# Engineering an antibody Fv against a Bartonella YdaU family protein

The target is a YdaU family protein from Bartonella: MSNGMPWVRFYLYDWISGTNGMTLEQRGAYMTLLVLMYEKKAPLKTDFETLARACNCSQKKFAAIVEYLIKNDKLIQKDDGLWNTRVEKELKEAAFTQEQEGNYDE

The starting Fv, numbered sequentially along each chain, is: VH: QVQLLESGAELARPGASVKLSCKASGYTSTSLGMQWVRQRPGQGLEWIGAIDFYYGDARYSQKFKGKATLTADTSSSTASMQLSSLASEDSAVYYCARGAFTPRYWGQGTSVTVSS VL: DIQMTQSPSSLSASLGGKVTITCKANQDIKNNLAWYQHKPGKGPRLLIYYTSILASGISSRFSGSGSGRDYSFSISNLEPEDAATYYCLQGYGYPRTFGGGTKLEIK

Predicted starting complex, target first:
């Protein structure tokens, strides 16, 4: 069943410290990619034309930002797609919490 | 500054195995894997495989499945490639390279010579 | 597997000139293509990634372009140090695959 009102926990100081030193464009693209990963609940296909458009930047700039994000451990590759280990942990915790509260579709 | 230090040259007999290592220094990110490439004398570059430090997943070109086995040790930032059942065709220079898509940093190359 | 066809396999050119090398993929690789310079006794050197982005410290004499399946690499104002073998590499899919290489000689 899809989540009609998707939300996730947001850790304020983790964001502040983890994005310290990023430019506005790096930070904006990073947040946009995280939101897309949370919405899809899976790695993002490495189609930079599509992802750059979602971030409102050129493909060339987007490719450079992805390189930066991977180098600084903000993105990782999984299943030939862009992923994030923090997103993975939050999705696993969200699924576990739903099972413990008996919130299931069958 | 990222540096990749490869293990030393290998001289082996046919049928033997060798293990090549590559240690990353200057940057120890788990998000960058290690890729392996070889060049036989007079030939072009051949992509062998890649291993991911975080998940430990290895991928190989079809030619090297069964020939090469990739492992990684995240705590030491060291990747290793074992080449088994060596034949004269395996005599080459072997490179490790670091990057997720197309590698940016390369080792100096390790020579493997297989002779009877 | 993604196949990369690189041409020419060799070429010879004069100092100060310009050369162009091409790589063609057998499928769309979404601009995820890099160009390397390789000299004997050294590891390959990244020149260009993602089709057209110069790697850090690489001269603007090197350039790349293309999209889809068709990619080009050029060196302008050739210098003696440009004598090397050049390779394309696609980074879009596993296994990664190199082009066959282009040996450049400077007269």
């Amino acid at each position: 069943m899809s989540n009609g009102m998707p939300w996730v926990r947001f850790y304020l100081y983790d964001w502040i410290s983890g994005t310290n030193g990023m430019t506005l464009e790096q930070r904006g693209a990073y947040m946009t990619l995280l939101v897309l990963m949370y919405e899809k609940k899976a790695p993002l296909k490495t189609d930079f034309e599509t992802l750059a458009r979602a971030c409102n930047c050129s493909q060339k700039k987007f490719a450079a930002i992805v390189e930066y994000l991977i180098k600084n451990d903000k993105l990782i590759q999984k299943d030939d797609g862009l992923w994030n280990t923090r997103v993975e942990k939050e999705l696993k915790e969200a699924a576990f919490t739903q099972e413990q509260e008996g919130n299931y579709d069958e | 500054q990222v540096q990749l230090l490869e293990s030393g040259a290998e001289l082996a007999r046919p049928g033997a195995s060798v293990k090549l290592s590559c240690k990353a220094s200057g940057y120890t990110s788990t998000s960058l894997g290690m890729q392996w490439v070889r060049q036989r004398p007079g030939q072009g570059l051949e992509w062998i495989g890649a291993i991911d430090f975080y998940y430990g997943d290895a991928r190989y070109s079809q030619k090297f499945k069964g020939k090469a086995t990739l492992t990684a040790d995240t705590s030491s930032s060291t990747a290793s490639m074992q080449l088994s059942s060596l034949a004269s065709e395996d005599s080459a220079v072997y490179y490790c390279a670091r990057g997720a898509f197309t590698p940016r940093y390369w080792g100096q190359g390790t020579s493997v010579t297989v002779s009877s | 597997d993604i196949q990369m066809t690189q041409s020419p396999s060799s070429l010879s050119a004069s100092l100060g000139g310009k050369v162009t090398i091409t790589c063609k993929a057998n499928q769309d690789i979404k601009n995820n293509l890099a160009w390397y310079q390789h000299k004997p006794g050294k590891g390959p050197r990244l020149l260009i990634y993602y089709t057209s982005i110069l790697a850090s410290g690489i001269s603007s004499r090197f350039s790349g372009s293309g999209s889809g399946r068709d990619y080009s690499f050029s060196i302008s104002n050739l210098e003696p140090e440009d004598a090397a073998t050049y390779y394309c590499l696609q980074g879009y899919g596993y296994p990664r695959t190199f082009g066959g290489g282009t040996k450049l000689e400077i007269k």

All structures and binding outcomes described here are computed predictions, not measurements.

## Round 1: heavy-chain Y105R and light-chain N31Q

The variant with heavy-chain Y105R and light-chain N31Q is predicted to keep roughly the starting affinity. Heavy-chain Y105 only grazes target K71, and the arginine finds no lasting partner. Light-chain residue 31 brushes target Q59 with either amide side chain. Both positions appear peripheral, and the starting Fv remains the working design.

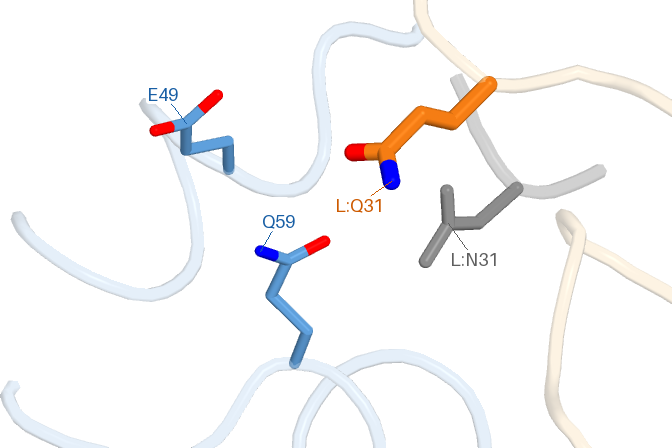
Light-chain N31Q beside target E49 and Q59, with the old side chain gray, the new one orange and target residues blue. The close-ups each come from a single predicted structure, whose polar contacts are dashed; the text counts only contacts that most of the models share.

## Round 2: heavy-chain Y54H and light-chain Y50E

The binder bearing heavy-chain Y54H and light-chain Y50E is expected to stick far worse than the working design. Originally, heavy-chain Y54 rests on target I76 and T85, while light-chain Y50 lies against target F48, Q59 and A63 and hydrogen-bonds to Q59. The variant cannot be placed reliably, so its contacts are unknown. Losing either tyrosine could be responsible, and both are retained.

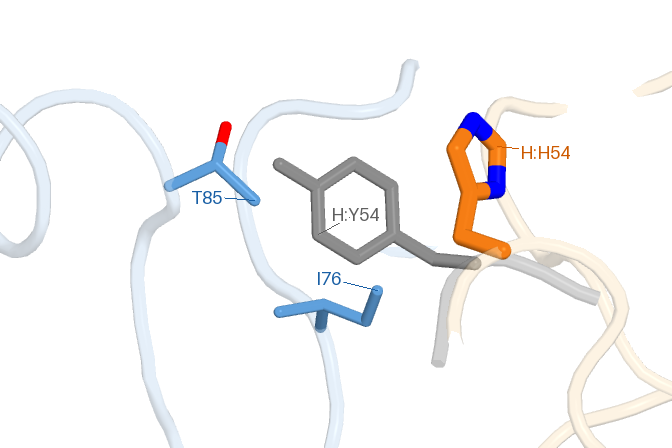
Heavy-chain Y54H, overlaid on the earlier pose, with target I76 and T85.

## Round 3: light-chain Y50D

Compared with the working design, light-chain Y50D ranks far lower for predicted binding. No dependable arrangement of the complex emerges, and this time a single change is responsible. Aspartate is probably too short to replace the ring against target F48 and A63, and its charge may be unwelcome near target E49. The change is dropped.

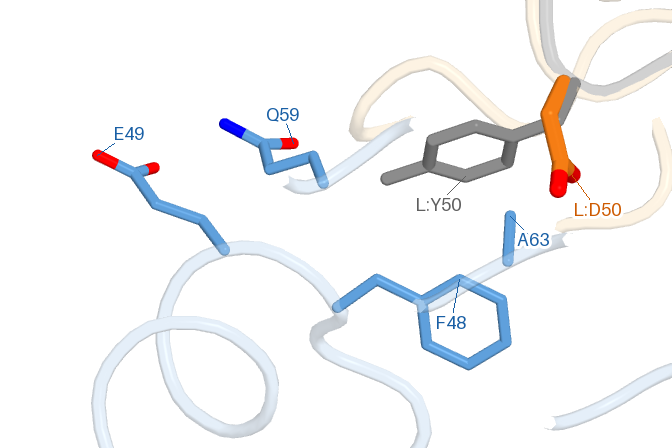
Light-chain Y50D, overlaid on the earlier pose, with target F48, E49, Q59 and A63.

## Round 4: heavy-chain P103I and light-chain K30S

With heavy-chain P103I and light-chain K30S, predicted affinity stays about the same. Neither proline nor isoleucine at heavy-chain 103 holds a contact with the target. Light-chain K30 forms a salt bridge with target D47, whereas serine merely skims target T46. The bridge seems dispensable, as charge pairs exposed to water often are. Neither change is kept.

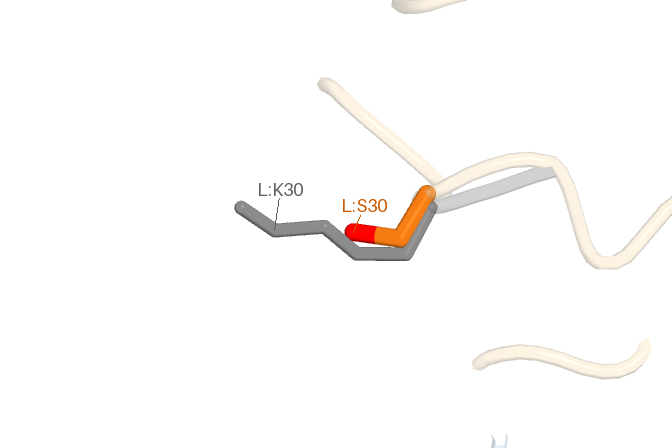
Light-chain K30S, with the old binder overlaid on the new pose and no target residue near enough to draw.

## Round 5: light-chain Y49F

The binder bearing light-chain Y49F is modelled to stick about as well as the working design. This framework tyrosine makes only glancing contact with target A64, as phenylalanine does with target A63. Its hydroxyl apparently contributes little, and the working design stands.

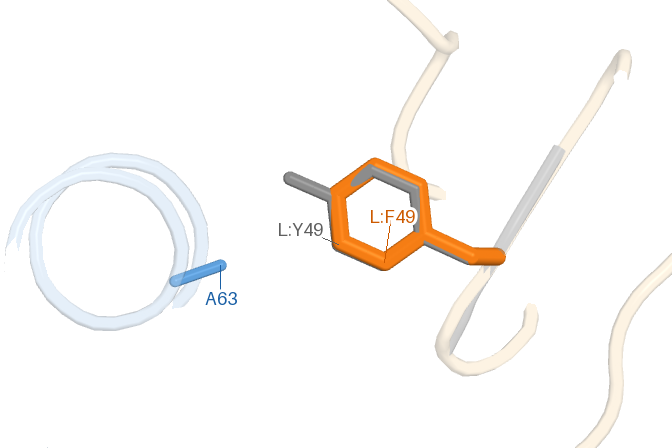
Light-chain Y49F near target A63, with the old binder overlaid on the new pose.

## Round 6: heavy-chain Y27H

Against the working design, heavy-chain Y27H ranks about equal for predicted binding. Tyrosine leans on target K71 and hydrogen-bonds to the backbone of target K71 and N72, but histidine sustains none of this. Even convincing contacts may add little, perhaps because water satisfies the same groups. The change is not adopted.

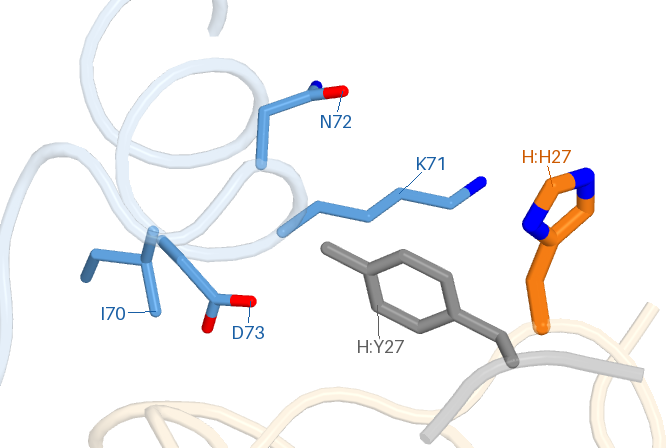
Heavy-chain Y27H with target I70, K71, N72 and D73.

## Round 7: heavy-chain T30Y and S31D

The heavy-chain T30Y and S31D variant is predicted to lose a great deal of affinity. Heavy-chain T30 scarcely reaches the target, but S31 nestles among target I70, D73 and I76, hydrogen-bonding to D73 and the L75 backbone. The variant has no trustworthy placement. Aspartate could repel target D73, although the bulky new tyrosine could also interfere. Both changes are discarded.

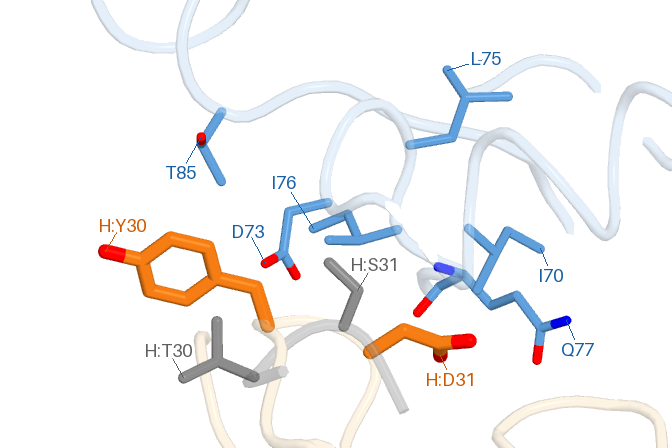
Heavy-chain T30Y and S31D with target I70, D73, L75, I76, Q77 and T85.

## Round 8: light-chain A55E

The binder bearing light-chain A55E is expected to stick better than the working design. Neither alanine nor glutamate steadily touches the target, so direct contacts do not explain the gain. Elsewhere, heavy-chain F101 gains packing against target D80 and G81, light-chain N32 gains a hydrogen bond to the target T46 backbone, and light-chain K30 loses its salt bridge. The effect may therefore be indirect. A55E enters the working design.

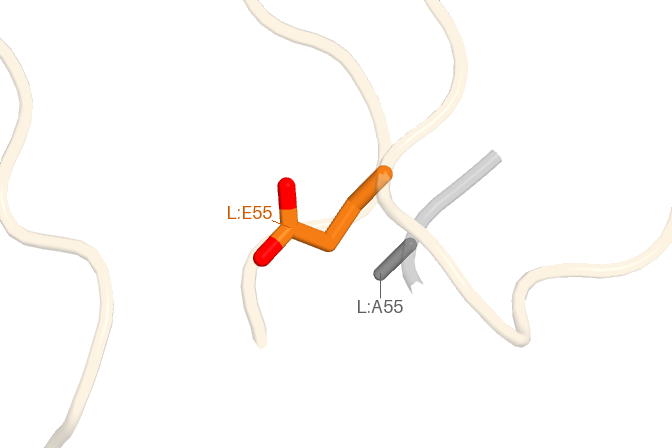
Light-chain A55E, with no target residue near enough to draw.

## Round 9: light-chain N32F

Benchmarked against the updated working design, light-chain N32F ranks about level for predicted binding. Asparagine hydrogen-bonds to the side chain and backbone of target T46, while phenylalanine presses against target T46 and F48. The new packing plausibly offsets the lost polar bonds. The working design keeps asparagine.

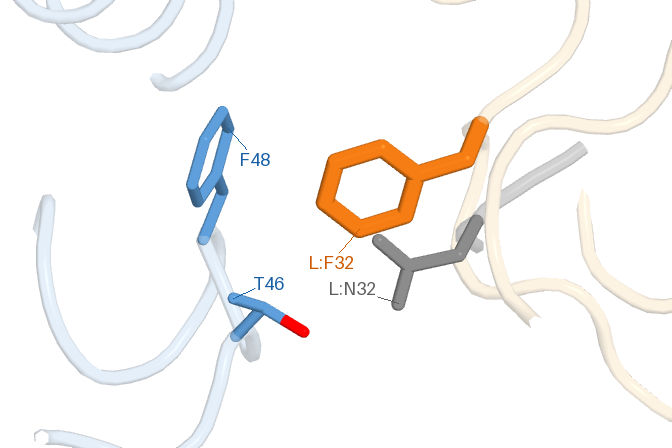
Light-chain N32F with target T46 and F48.

## Round 10: heavy-chain Y55R

The heavy-chain Y55R variant is predicted to lose affinity. Tyrosine lies across target I76, K78 and E88 and hydrogen-bonds to E88. Arginine forms a salt bridge with that glutamate, but brings its positive charge close to target K78 and K92. Repulsion and lost ring packing probably outweigh the bridge, and the tyrosine stays.

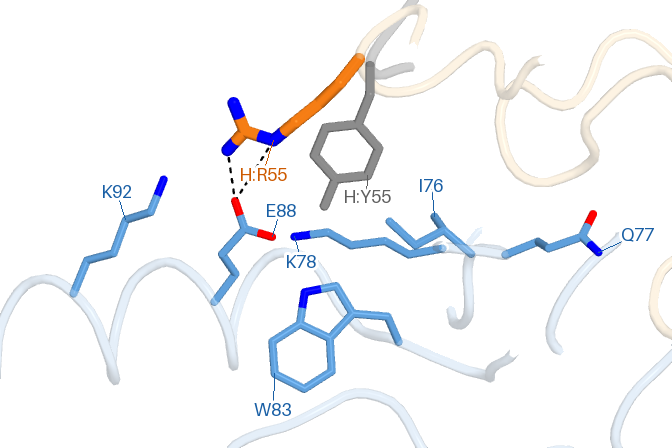
Heavy-chain Y55R amid target residues including I76, K78, E88 and K92.

## Round 11: heavy-chain S29H and light-chain Y50A

With heavy-chain S29H and light-chain Y50A, the binder is modelled to stick far worse than the working design. Histidine loses the serine's hydrogen bond to target D73. Alanine still touches target F48, but gives up the tyrosine's packing against target Q59 and its hydrogen bonds, which in this working design reach the backbone of target F48 and E49. The result fits a need for the tyrosine, though S29H may share the blame. Neither change is kept.

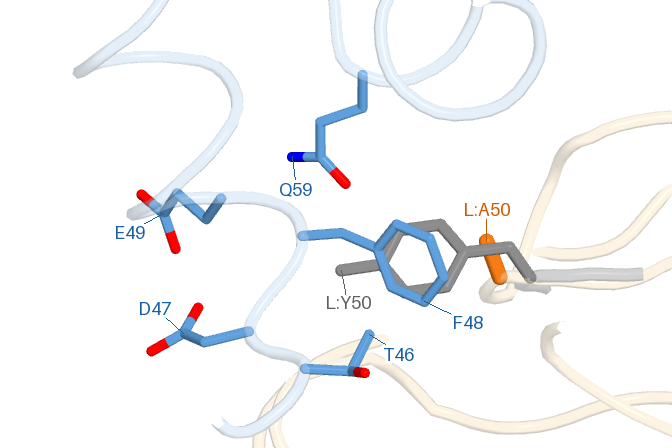
Light-chain Y50A with target T46, D47, F48, E49 and Q59.

## Round 12: heavy-chain F101T

Set against the working design, heavy-chain F101T ranks far lower for computed binding. From the third heavy-chain binding loop, phenylalanine reaches target T46, I70, Q77, D80, G81 and L82. With threonine, the complex is no longer confidently modelled, presumably because a small polar side chain cannot span that patch. The change is rejected.

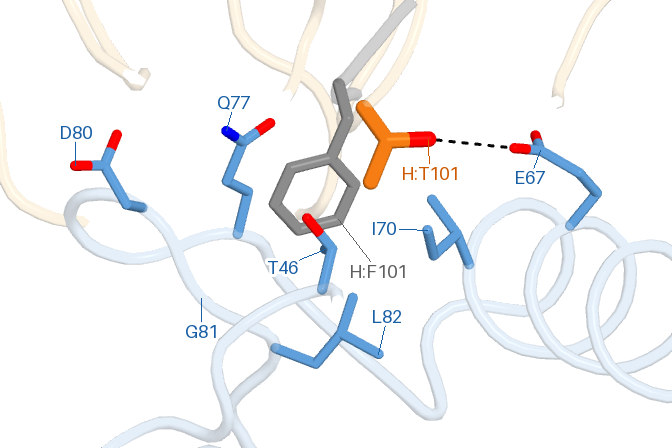
Heavy-chain F101T with target T46, E67, I70, Q77, D80, G81 and L82.

## Round 13: heavy-chain S31P and light-chain Y94W

The variant with heavy-chain S31P and light-chain Y94W is expected to lose much of its affinity. Its position on the target is uncertain. Proline lacks the hydroxyl and backbone NH that serine can offer target D73. Light-chain Y94 rests on target D80 and hydrogen-bonds to target Q77, an arrangement that tryptophan may not reproduce. The effects cannot be separated, and both changes are dropped.

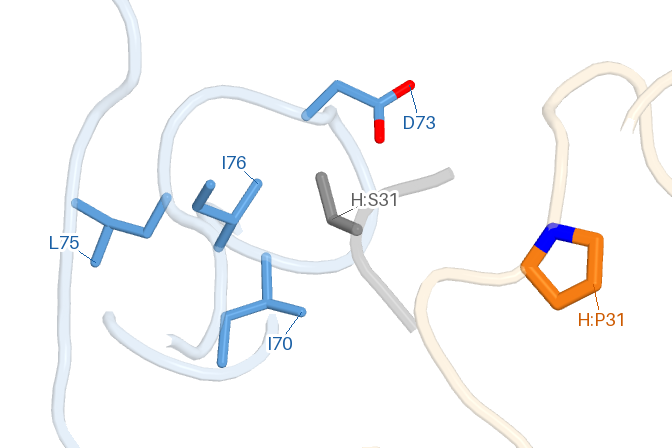
Heavy-chain S31P, overlaid on the earlier pose, with target I70, D73, L75 and I76.

## Round 14: heavy-chain F101G

The binder bearing heavy-chain F101G is predicted to stick far worse than the working design. Glycine removes the ring lying among target T46, I70 and L82, and no reliable binding geometry remains. Since threonine fares similarly, lost packing is the likely common cause. Phenylalanine is retained.

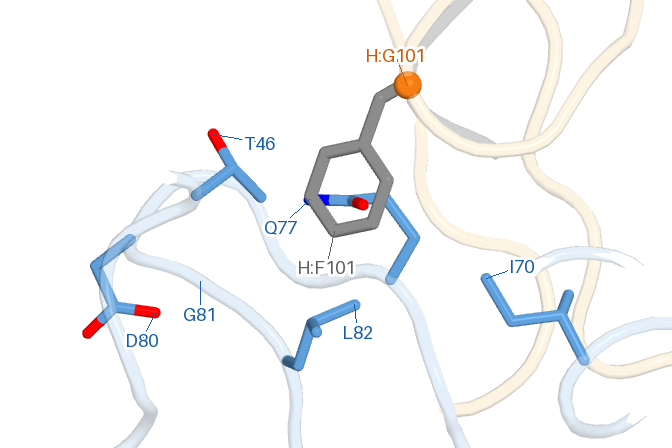
Heavy-chain F101G with target T46, I70, Q77, D80, G81 and L82.

## Round 15: heavy-chain P103I and light-chain R96Y

Compared with the working design, heavy-chain P103I with light-chain R96Y ranks higher for predicted binding. Heavy-chain residue 103 again has no lasting target contact, while light-chain residue 96 trades a salt bridge with target D80 for a hydrogen bond to target Q77. The backbones of heavy-chain S31 and F101 also gain hydrogen bonds to that glutamine residue. This network may explain the improvement, but neither change is tested alone. Both are carried forward.

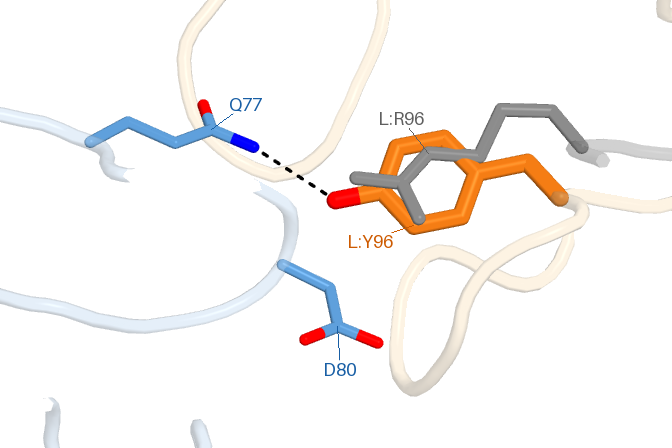
Light-chain R96Y with target Q77 and D80.

## Light-chain A55E and R96Y with heavy-chain P103I

The best design overall combines these three changes and is predicted to bind far better than the starting Fv, with a confidently modelled interface.

Its sequence is: VH: QVQLLESGAELARPGASVKLSCKASGYTSTSLGMQWVRQRPGQGLEWIGAIDFYYGDARYSQKFKGKATLTADTSSSTASMQLSSLASEDSAVYYCARGAFTIRYWGQGTSVTVSS VL: DIQMTQSPSSLSASLGGKVTITCKANQDIKNNLAWYQHKPGKGPRLLIYYTSILESGISSRFSGSGSGRDYSFSISNLEPEDAATYYCLQGYGYPYTFGGGTKLEIK

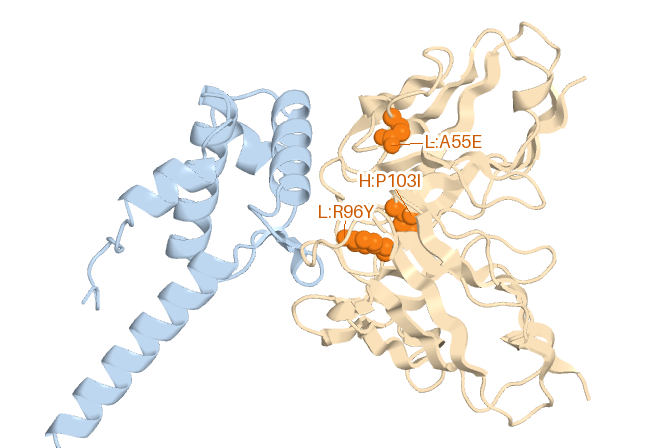
The final complex, with the target pale blue, the binder pale orange and the side chains changed from the start as orange spheres.

## What this target wants from a binder

The predictions most clearly favor aromatic side chains at three positions: heavy-chain F101 against target T46 and the Q77–L82 stretch, light-chain Y50 against target F48, and heavy-chain Y55 beside target K78 and E88. Paired changes suggest, less firmly, a small hydrogen-bond donor at heavy-chain 31 facing target D73, and tyrosine at light-chain 96 facing target Q77, accompanied by heavy-chain I103. Light-chain E55 is favored without a steady contact.

Heavy-chain 27 and 105 and light-chain 30, 31, 32 and 49 tolerate the substitutions tried. The predictions disfavor shrinking heavy-chain F101 or light-chain Y50, placing arginine beside target K78 and K92, and probably putting an acid or proline at heavy-chain 31.